# Fitting a minibinder to a bacterial cytoskeletal protein

The target was a bacterial polymer-forming cytoskeletal protein, or possibly one domain of it. Its site consisted mostly of β-strands, with exposed backbone beside a hydrophobic patch.

Target sequence: MKKPKDEINAFLGKDTEFEGKFSFTGAVRIDGKLSGEIFSNGTLIVGESAIIKSQIHVAEMIISGEVHGDIFAEKKIEITVPGKLFGNIQTPKLVLEEGVIFEGNCKMKDLKEEKKKDPDLSPKKTEGLSILK

Starting 82-residue binder: SMEMNLAAEKDKKGNITHLKAVVRMEEGGEEKEVVPQVRGNLKDIDQVINFMLVTMKGELPGLDEEKARRMMKEFLEKVRNQ

Here is the predicted structure of the unmutated complex.
């Protein structure tokens, strides 16, 4: 029995393809192909079979598939195996599982209330080392 | 004042393989048009309708969701059952 996440508002299946602007609230899971723009205050879940070529603005994003484009995530980006991300990202929290591929720049804007020294969290160091592990 | 036009294609086995919607609405004196479309294996029509509705609502906040859902359901049922 399939059990999508609670509150999954929409699902794009493995053999389907969407083109255009995609806006949503809540959580959406994509297993197919999507190109264009994505905008949401919710969660985007990218399955292992998904290929997304898009500019993306979300609150949270979980990537297990292939994503090309720039991502702005207000809360968190998590990339799990076998996820691949090609492009620039901006998010206050980035979680990379060992073995994923991320190629691009990451900006983690320091907020005054949660600010720490920012030089040691450079994504360039993470990119260079995490690929082999 | 929502205006929605629907089109679909089927393969030789009668499976729906393409759904296109053209939706026009006036919001605040401005006319808006969205043209969402999905291709591929669309056997789960409830999933397809949900996906189309989510993107329509995102672009057209004033959309009558129940009317749009009913129109798509009736259209797809008619196409599938021919």
């Amino acid at each position: 029995m399939k059990k999508p996440k609670d509150e999954i508002n929409a699902f794009l299946g493995k053999d389907t393809e969407f083109e255009g602007k995609f806006s949503f609230t809540g959580a959406v899971r994509i297993d197919g192909k999507l190109s264009g723009e994505i905008f949401s205050n919710g969660t985007l879940i990218v399955g292992e079979s998904a290929i997304i070529k898009s500019q993306i603005h979300v609150a949270e994003m979980i990537i297990s598939g292939e994503v090309h484009g720039d991502i702005f995530a207000e809360k968190k980006i998590e990339i799990t195996v076998p996820g691949k991300l090609f492009g620039n990202i901006q998010t206050p929290k980035l979680v990379l599982e060992e073995g994923v591929i991320f190629e691009g720049n990451c900006k983690m804007k320091d907020l005054k209330e949660e600010k720490k020294k920012d030089p040691d969290l450079s994504p360039k160091k993470t990119e260079g080392l995490s690929i082999l592990k | 004042s929502m205006e929605m036009n629907l089109a679909a294609e089927k393969d030789k086995k009668g499976n729906i393989t393409h759904l296109k919607a053209v939706v026009r609405m006036e919001e605040g004196g401005e006319e808006k048009e969205v043209v969402p479309q999905v291709r591929g294996n669309l056997k789960d029509i409830d999933q397809v309708i949900n996906f189309m509705l989510v993107t329509m609502k995102g672009e057209l906040p004033g959309l009558d969701e129940e009317k749009a859902r009913r129109m798509m359901k009736e259209f797809l049922e008619k196409v599938r059952n021919q």

The binder's third strand and following loop paired with the backbone of target Glu17 and Asp15, while its first helix covered target Ala10, Phe11, Leu12, Phe18, Phe22 and Phe24. All structures and affinity changes here are predictions, with no experiment behind them.

Each variant was built on and compared with the current lead, initially the starting design. Substituted residues always belong to the binder, and their contact partners to the target.

## Variant 1

Asn41Asp, Lys43Pro, Val54Ala and Gly58Glu came together. Asn41 paired with the Asp15 backbone, Lys43 had no steady partner, Val54 rested on Ala10, Phe22 and Phe24, and Gly58 grazed Ser23. The set was expected to reduce affinity. No reliable pose emerged, leaving the cause unresolved.

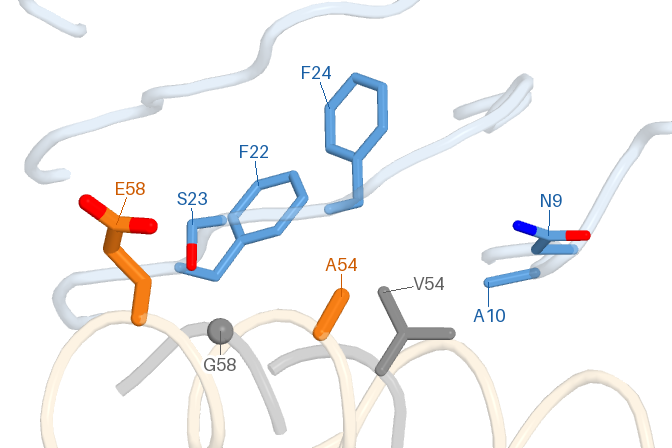
Val54Ala and Gly58Glu near target Ala10, Phe22, Ser23 and Phe24, with old side chains gray, new ones orange and target residues blue. The close-ups each come from a single predicted structure, whose polar contacts are dashed; some don't hold up in repeat predictions, and the text doesn't count them.

## Variant 2

Arg39Phe and Asn41Pro altered the residues paired with Glu17 and Asp15. Val54Glu and Thr55Lys replaced two neighbors of Phe22, with Thr55 also touching Phe18 and hydrogen-bonding to the Lys21 backbone. Reduced affinity was predicted. The binder could not be placed confidently; charges against the hydrophobic patch were one possible cause.

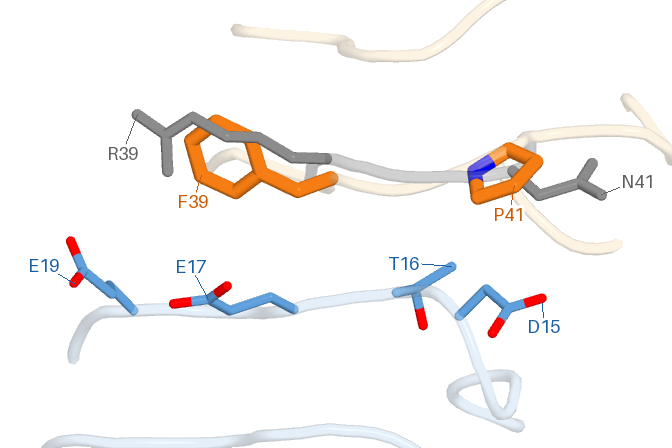
Arg39Phe and Asn41Pro, overlaid on the earlier pose, near target Asp15 and Glu17.

## Variant 3

Arg39Asn changed the backbone partner of Glu17, and Gly40Leu a loop residue that skimmed Asp15 and Thr16. The pair was expected to lower affinity. Its pose was uncertain, though leucine may have suited this loop less well than flexible glycine.

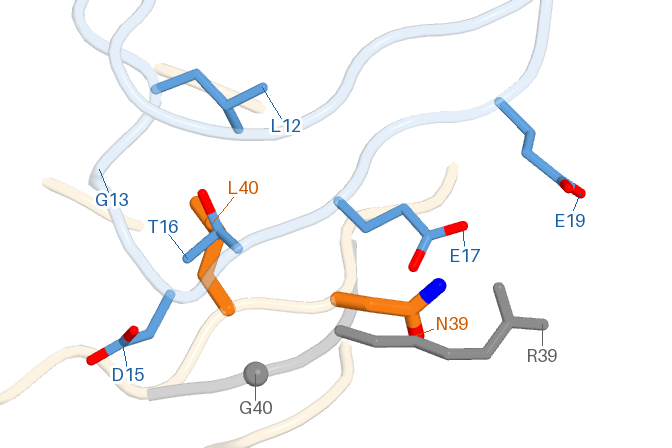
Arg39Asn and Gly40Leu, overlaid on the earlier pose, near target Asp15, Thr16 and Glu17.

## Variant 4

Ser1Gly, at a position without steady contacts, accompanied Val38Tyr, Arg39Val and Asn41Pro. Val38 lay against Thr16, and the other two paired with Glu17 and Asp15. Predicted affinity fell. Without a dependable model, no single substitution could be blamed.

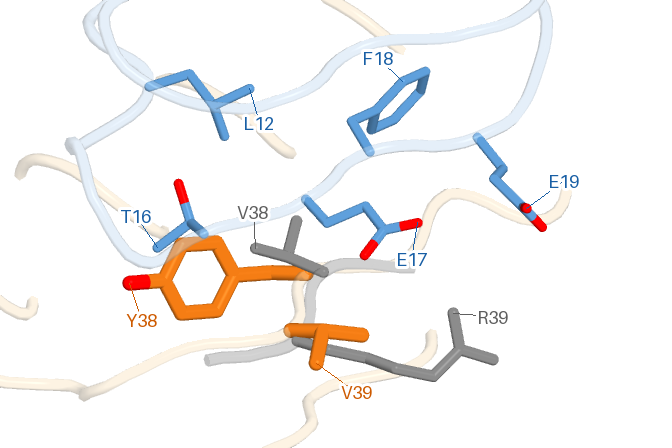
Val38Tyr and Arg39Val, overlaid on the earlier pose, near target Thr16, Glu17 and Phe18.

## Variant 5

Val38Leu and Val54Ile slightly enlarged the side chains facing Thr16 and the Ala10, Phe22 and Phe24 cluster, respectively. Affinity was expected to stay about the same. Leu38 shifted to Phe18, Ile54 kept valine's partners, and binder Phe51 reached Ile30. Modest aliphatic growth seemed tolerated, but the lead was unchanged.

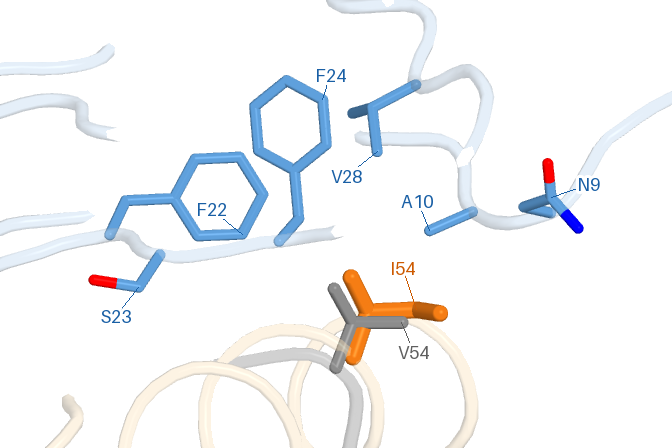
Val54Ile near target Ala10, Phe22 and Phe24.

## Variant 6

Thr55Lys and Gly58Glu put charges where threonine had met Phe18, Phe22 and the Lys21 backbone, and where glycine had brushed Ser23. Together they were expected to reduce affinity. No trustworthy pose resulted; either long side chain might have crowded the helix against the target.

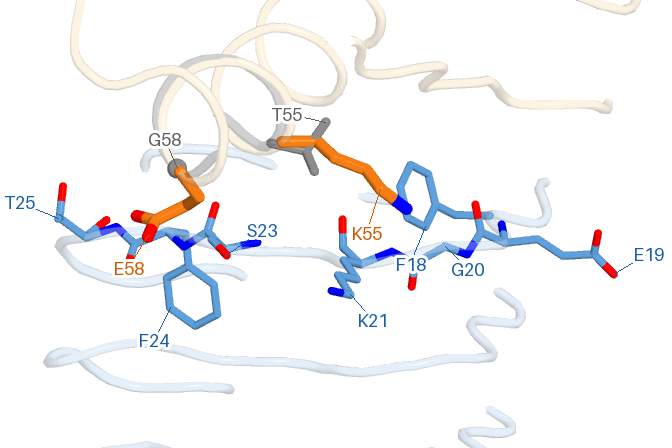
Thr55Lys and Gly58Glu, overlaid on the earlier pose, near target Phe18, Lys21 and Ser23.

## Variant 7

Thr55Asn alone replaced the threonine that touched Phe18 and Phe22 and bonded to the Lys21 backbone. It was expected to enhance affinity greatly, and became the current lead.

Asn55 kept both aromatic contacts but hydrogen-bonded to the Ser23 backbone instead. Binder Glu59 gained packing with Ser23, while Val38 lost Thr16 and Val54 lost Phe22. A short amide, able to donate and accept hydrogen bonds, probably matched the exposed backbone better than threonine's hydroxyl.

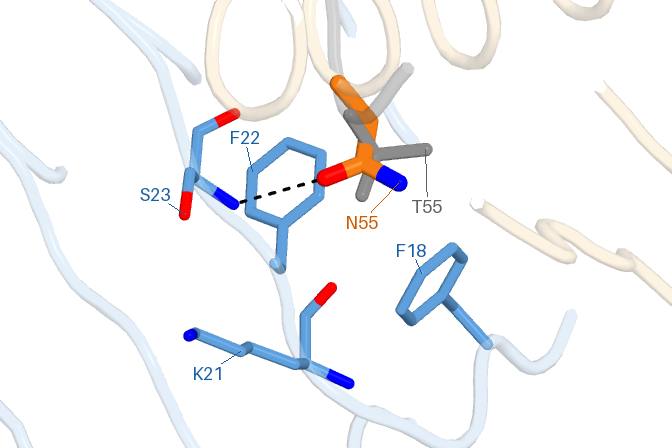
Thr55Asn near target Phe18, Lys21, Phe22 and Ser23.

## Variant 8

Leu42Gln changed a loop residue in marginal contact with Thr16. Glu59Gln neutralized a helix residue that lay against Lys21 and Ser23 and hydrogen-bonded to the latter. Enhanced affinity was predicted, and both were carried forward.

Gln42 remained peripheral, but Gln59 and Asn55 now both bonded to the Lys21 backbone, and binder Val38 reached Leu12. Glutamine can donate a hydrogen bond where glutamate cannot, which may explain the gain, although neither substitution was tested alone.

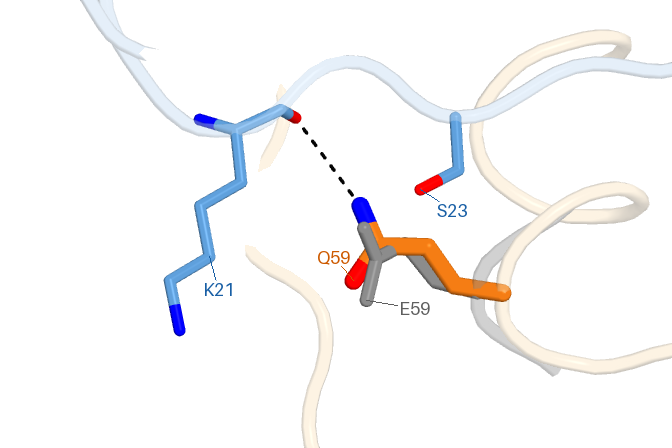
Glu59Gln near target Lys21 and Ser23.

## Variant 9

Pro36Ile, Asn41Ala, Gln42Leu and Gln47Glu were combined. Pro36 and Gln42 only skimmed Phe18 and Thr16, Asn41 paired with Asp15, and Gln47 rested on Phe11. This variant was expected to enhance affinity and took over as the current lead.

Ile36 packed against Phe18 and the restored Leu42 against Thr16. Ala41 kept the backbone bond, showing that it did not need asparagine, and Glu47 stayed on Phe11. Better hydrophobic packing plausibly outweighed lost contacts with Leu12, Ala10 and Asn9 (from binder Val38, Phe51 and Val54), but the credit could not be divided.

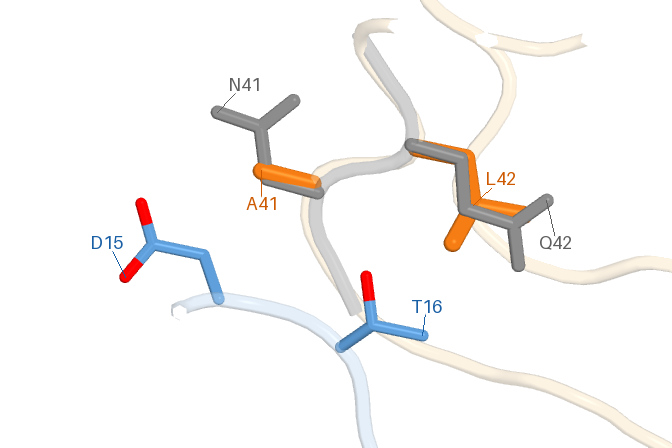
Asn41Ala and Gln42Leu near target Asp15 and Thr16.

## Variant 10

Leu42Arg replaced the leucine on Thr16, and Phe51Glu the ring nestled among Leu12, Phe18, Phe22 and Ile30. A large reduction in affinity was expected. The complex could not be modelled confidently. Putting a carboxylate in the middle of the hydrophobic patch was the likelier problem.

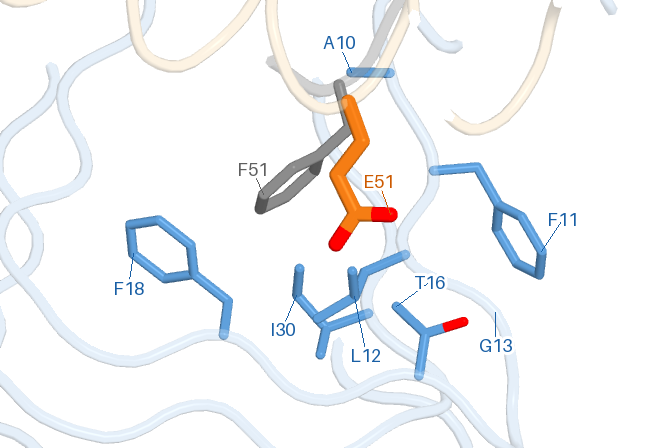
Phe51Glu, overlaid on the earlier pose, near target Leu12, Phe18 and Ile30.

## Variant 11

Asn55Asp changed the amide that touched Phe22 and bonded to the backbones of Lys21 and Ser23. Predicted affinity dropped sharply. Asp55 retained Phe22 and the Ser23 bond but lost the Lys21 bond, and binder Ile36 left Phe18. Aspartate has nearly the same shape, so its charge and missing donor group were probably responsible.

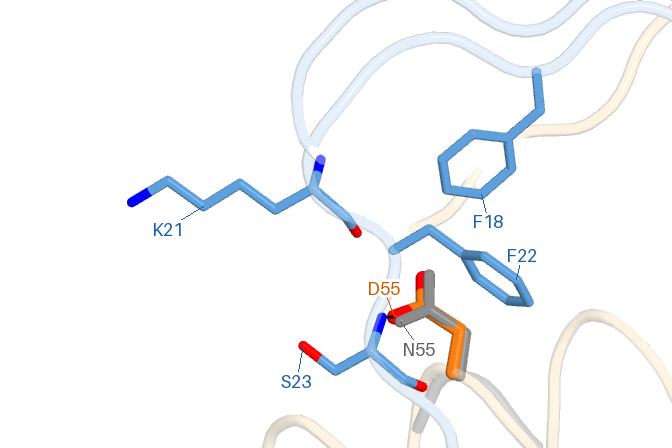
Asn55Asp near target Lys21, Phe22 and Ser23.

## Variant 12

Ala41Pro altered the backbone partner of Asp15, and Phe51Met the ring contacting Leu12, Phe18, Phe22 and Ile30. These were expected to reduce affinity. Proline, which has no backbone NH, lost the Asp15 bond, and Met51 reached only Leu12 and Phe22. Either loss could have mattered, and a new salt bridge from binder Arg39 to Glu19 apparently did not compensate.

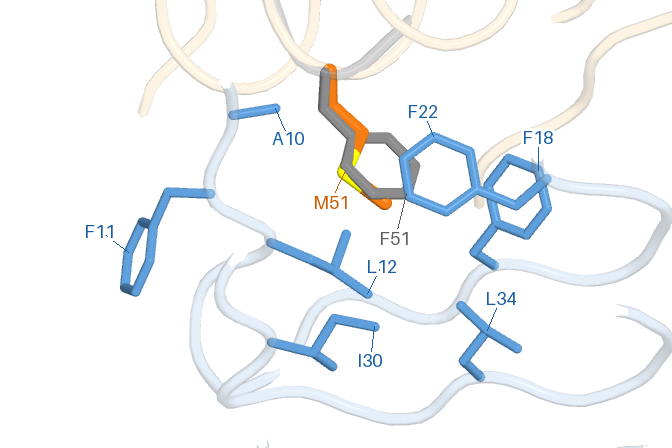
Phe51Met near target Leu12, Phe18, Phe22 and Ile30.

## Variant 13

Lys43Met replaced a loop lysine that just brushed Asp15. Little change in affinity was expected, and the current lead stood. Met43 settled on Thr16 while binder Leu42 lost it, suggesting that one contact had simply been traded for another.

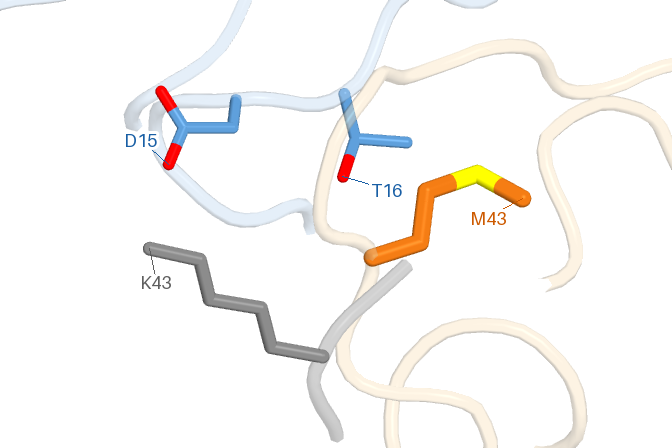
Lys43Met near target Asp15 and Thr16.

## Variant 14

Arg39Gln and Ala41Ser changed the partners of Glu17 and Asp15. Val54Phe enlarged the residue on Ala10 and Phe24, and Asn55Gln lengthened the amide bonded to Lys21 and Ser23. The combination was expected to reduce affinity severely. It gave no credible pose, so overcrowding beneath the helix remained only a guess.

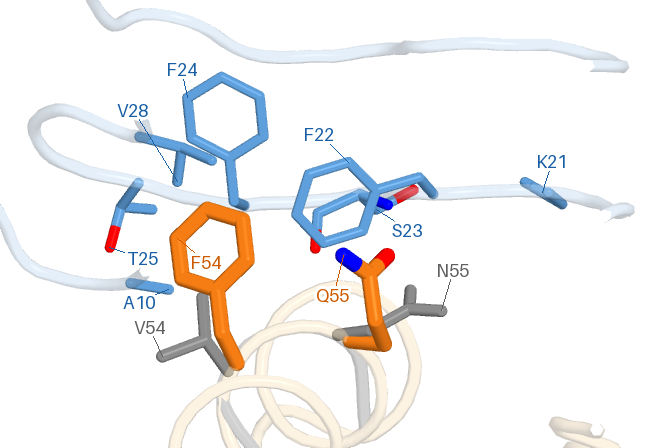
Val54Phe and Asn55Gln, overlaid on the earlier pose, near target Ala10, Lys21, Ser23 and Phe24.

## Variant 15

Arg39Asn, this time alone, changed the strand residue paired with Glu17. The prediction was for reduced affinity. The backbone bond survived, but binder Ile36 lost Phe18. The contacts offered no clear explanation, though arginine's charge may have complemented the nearby target Glu17 and Glu19.

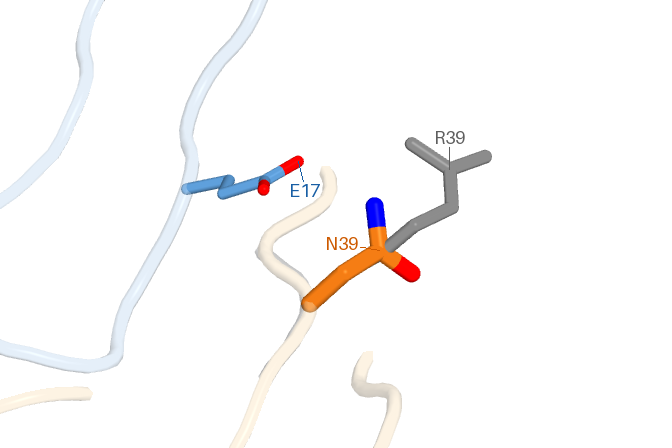
Arg39Asn beside target Glu17.

## Variant 16

Leu42Met replaced the leucine on Thr16, and Gln59Trp the glutamine that lay against Lys21 and bonded to its backbone. Affinity was expected to fall steeply. Trp59 kept both interactions and added Ser23, yet Met42 scarcely reached Thr16 and binder Val38 lost it. The bulky indole may have shifted the binder, but its effect was not isolated.

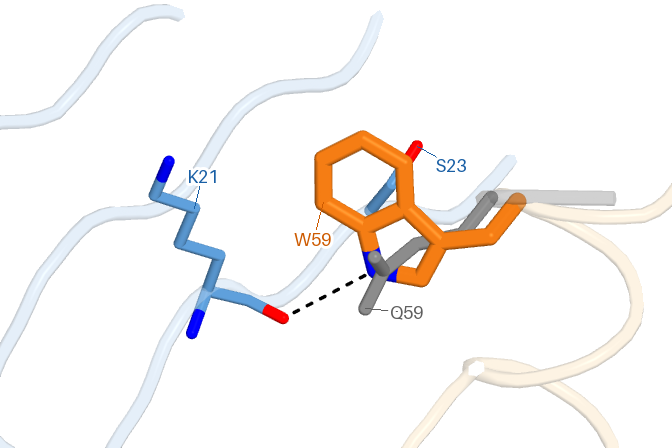
Gln59Trp near target Lys21 and Ser23.

## Variant 17

Gly58Glu added a side chain where the helix passed lightly over Ser23 and Phe24. This was expected to reduce affinity substantially. Glu58 packed against Ser23, Phe24 and Thr25, and binder Val54 gained Asn9, but Val38 lost Thr16. The added contacts probably did not repay the cost of fitting a charged group into a close approach, consistent with variants 1 and 6.

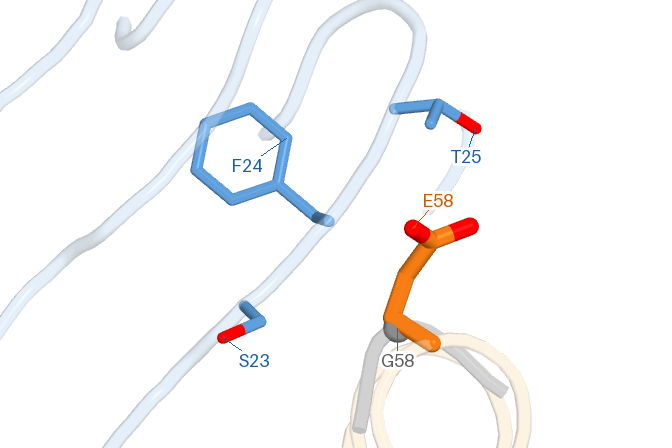
Gly58Glu near target Ser23, Phe24 and Thr25.

## What this target wants from a binder

Variant 9 was the best design overall, with a confidently modelled interface and an expected affinity far above that of the start. It carried Pro36Ile, Asn41Ala, Gln47Glu, Thr55Asn and Glu59Gln.

Final binder: SMEMNLAAEKDKKGNITHLKAVVRMEEGGEEKEVVIQVRGALKDIDEVINFMLVNMKGQLPGLDEEKARRMMKEFLEKVRNQ

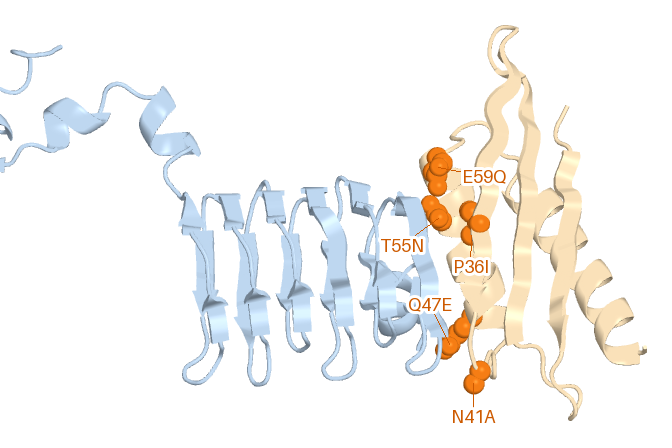
The final complex, with the target pale blue, the binder pale orange and side chains that differ from the start as orange spheres.

The predictions favored a hydrophobic center, with binder Phe51 on target Leu12, Phe18, Phe22 and Ile30, and a small aliphatic residue at 54 on Ala10 and Phe24. Binder Ile36, Val38 and Leu42 extended the packing over Phe18 and Thr16, while Glu47 rested on Phe11.

Around that center, they favored hydrogen bonds to the target's backbone. Binder Asn55, the clearest single gain, engaged Lys21 and Ser23, supported by Gln59 at Lys21 and Asn50 at Asn9. Binder Arg39 and Ala41 paired through their own backbones with Glu17 and Asp15.

Taken singly, aspartate at 55, glutamate in place of Gly58 and asparagine at 39 were all predicted to weaken binding. Proline at 41, replacement of Phe51 and bulky aromatics at 54 or 59 also looked best avoided, though they were tried only in combinations.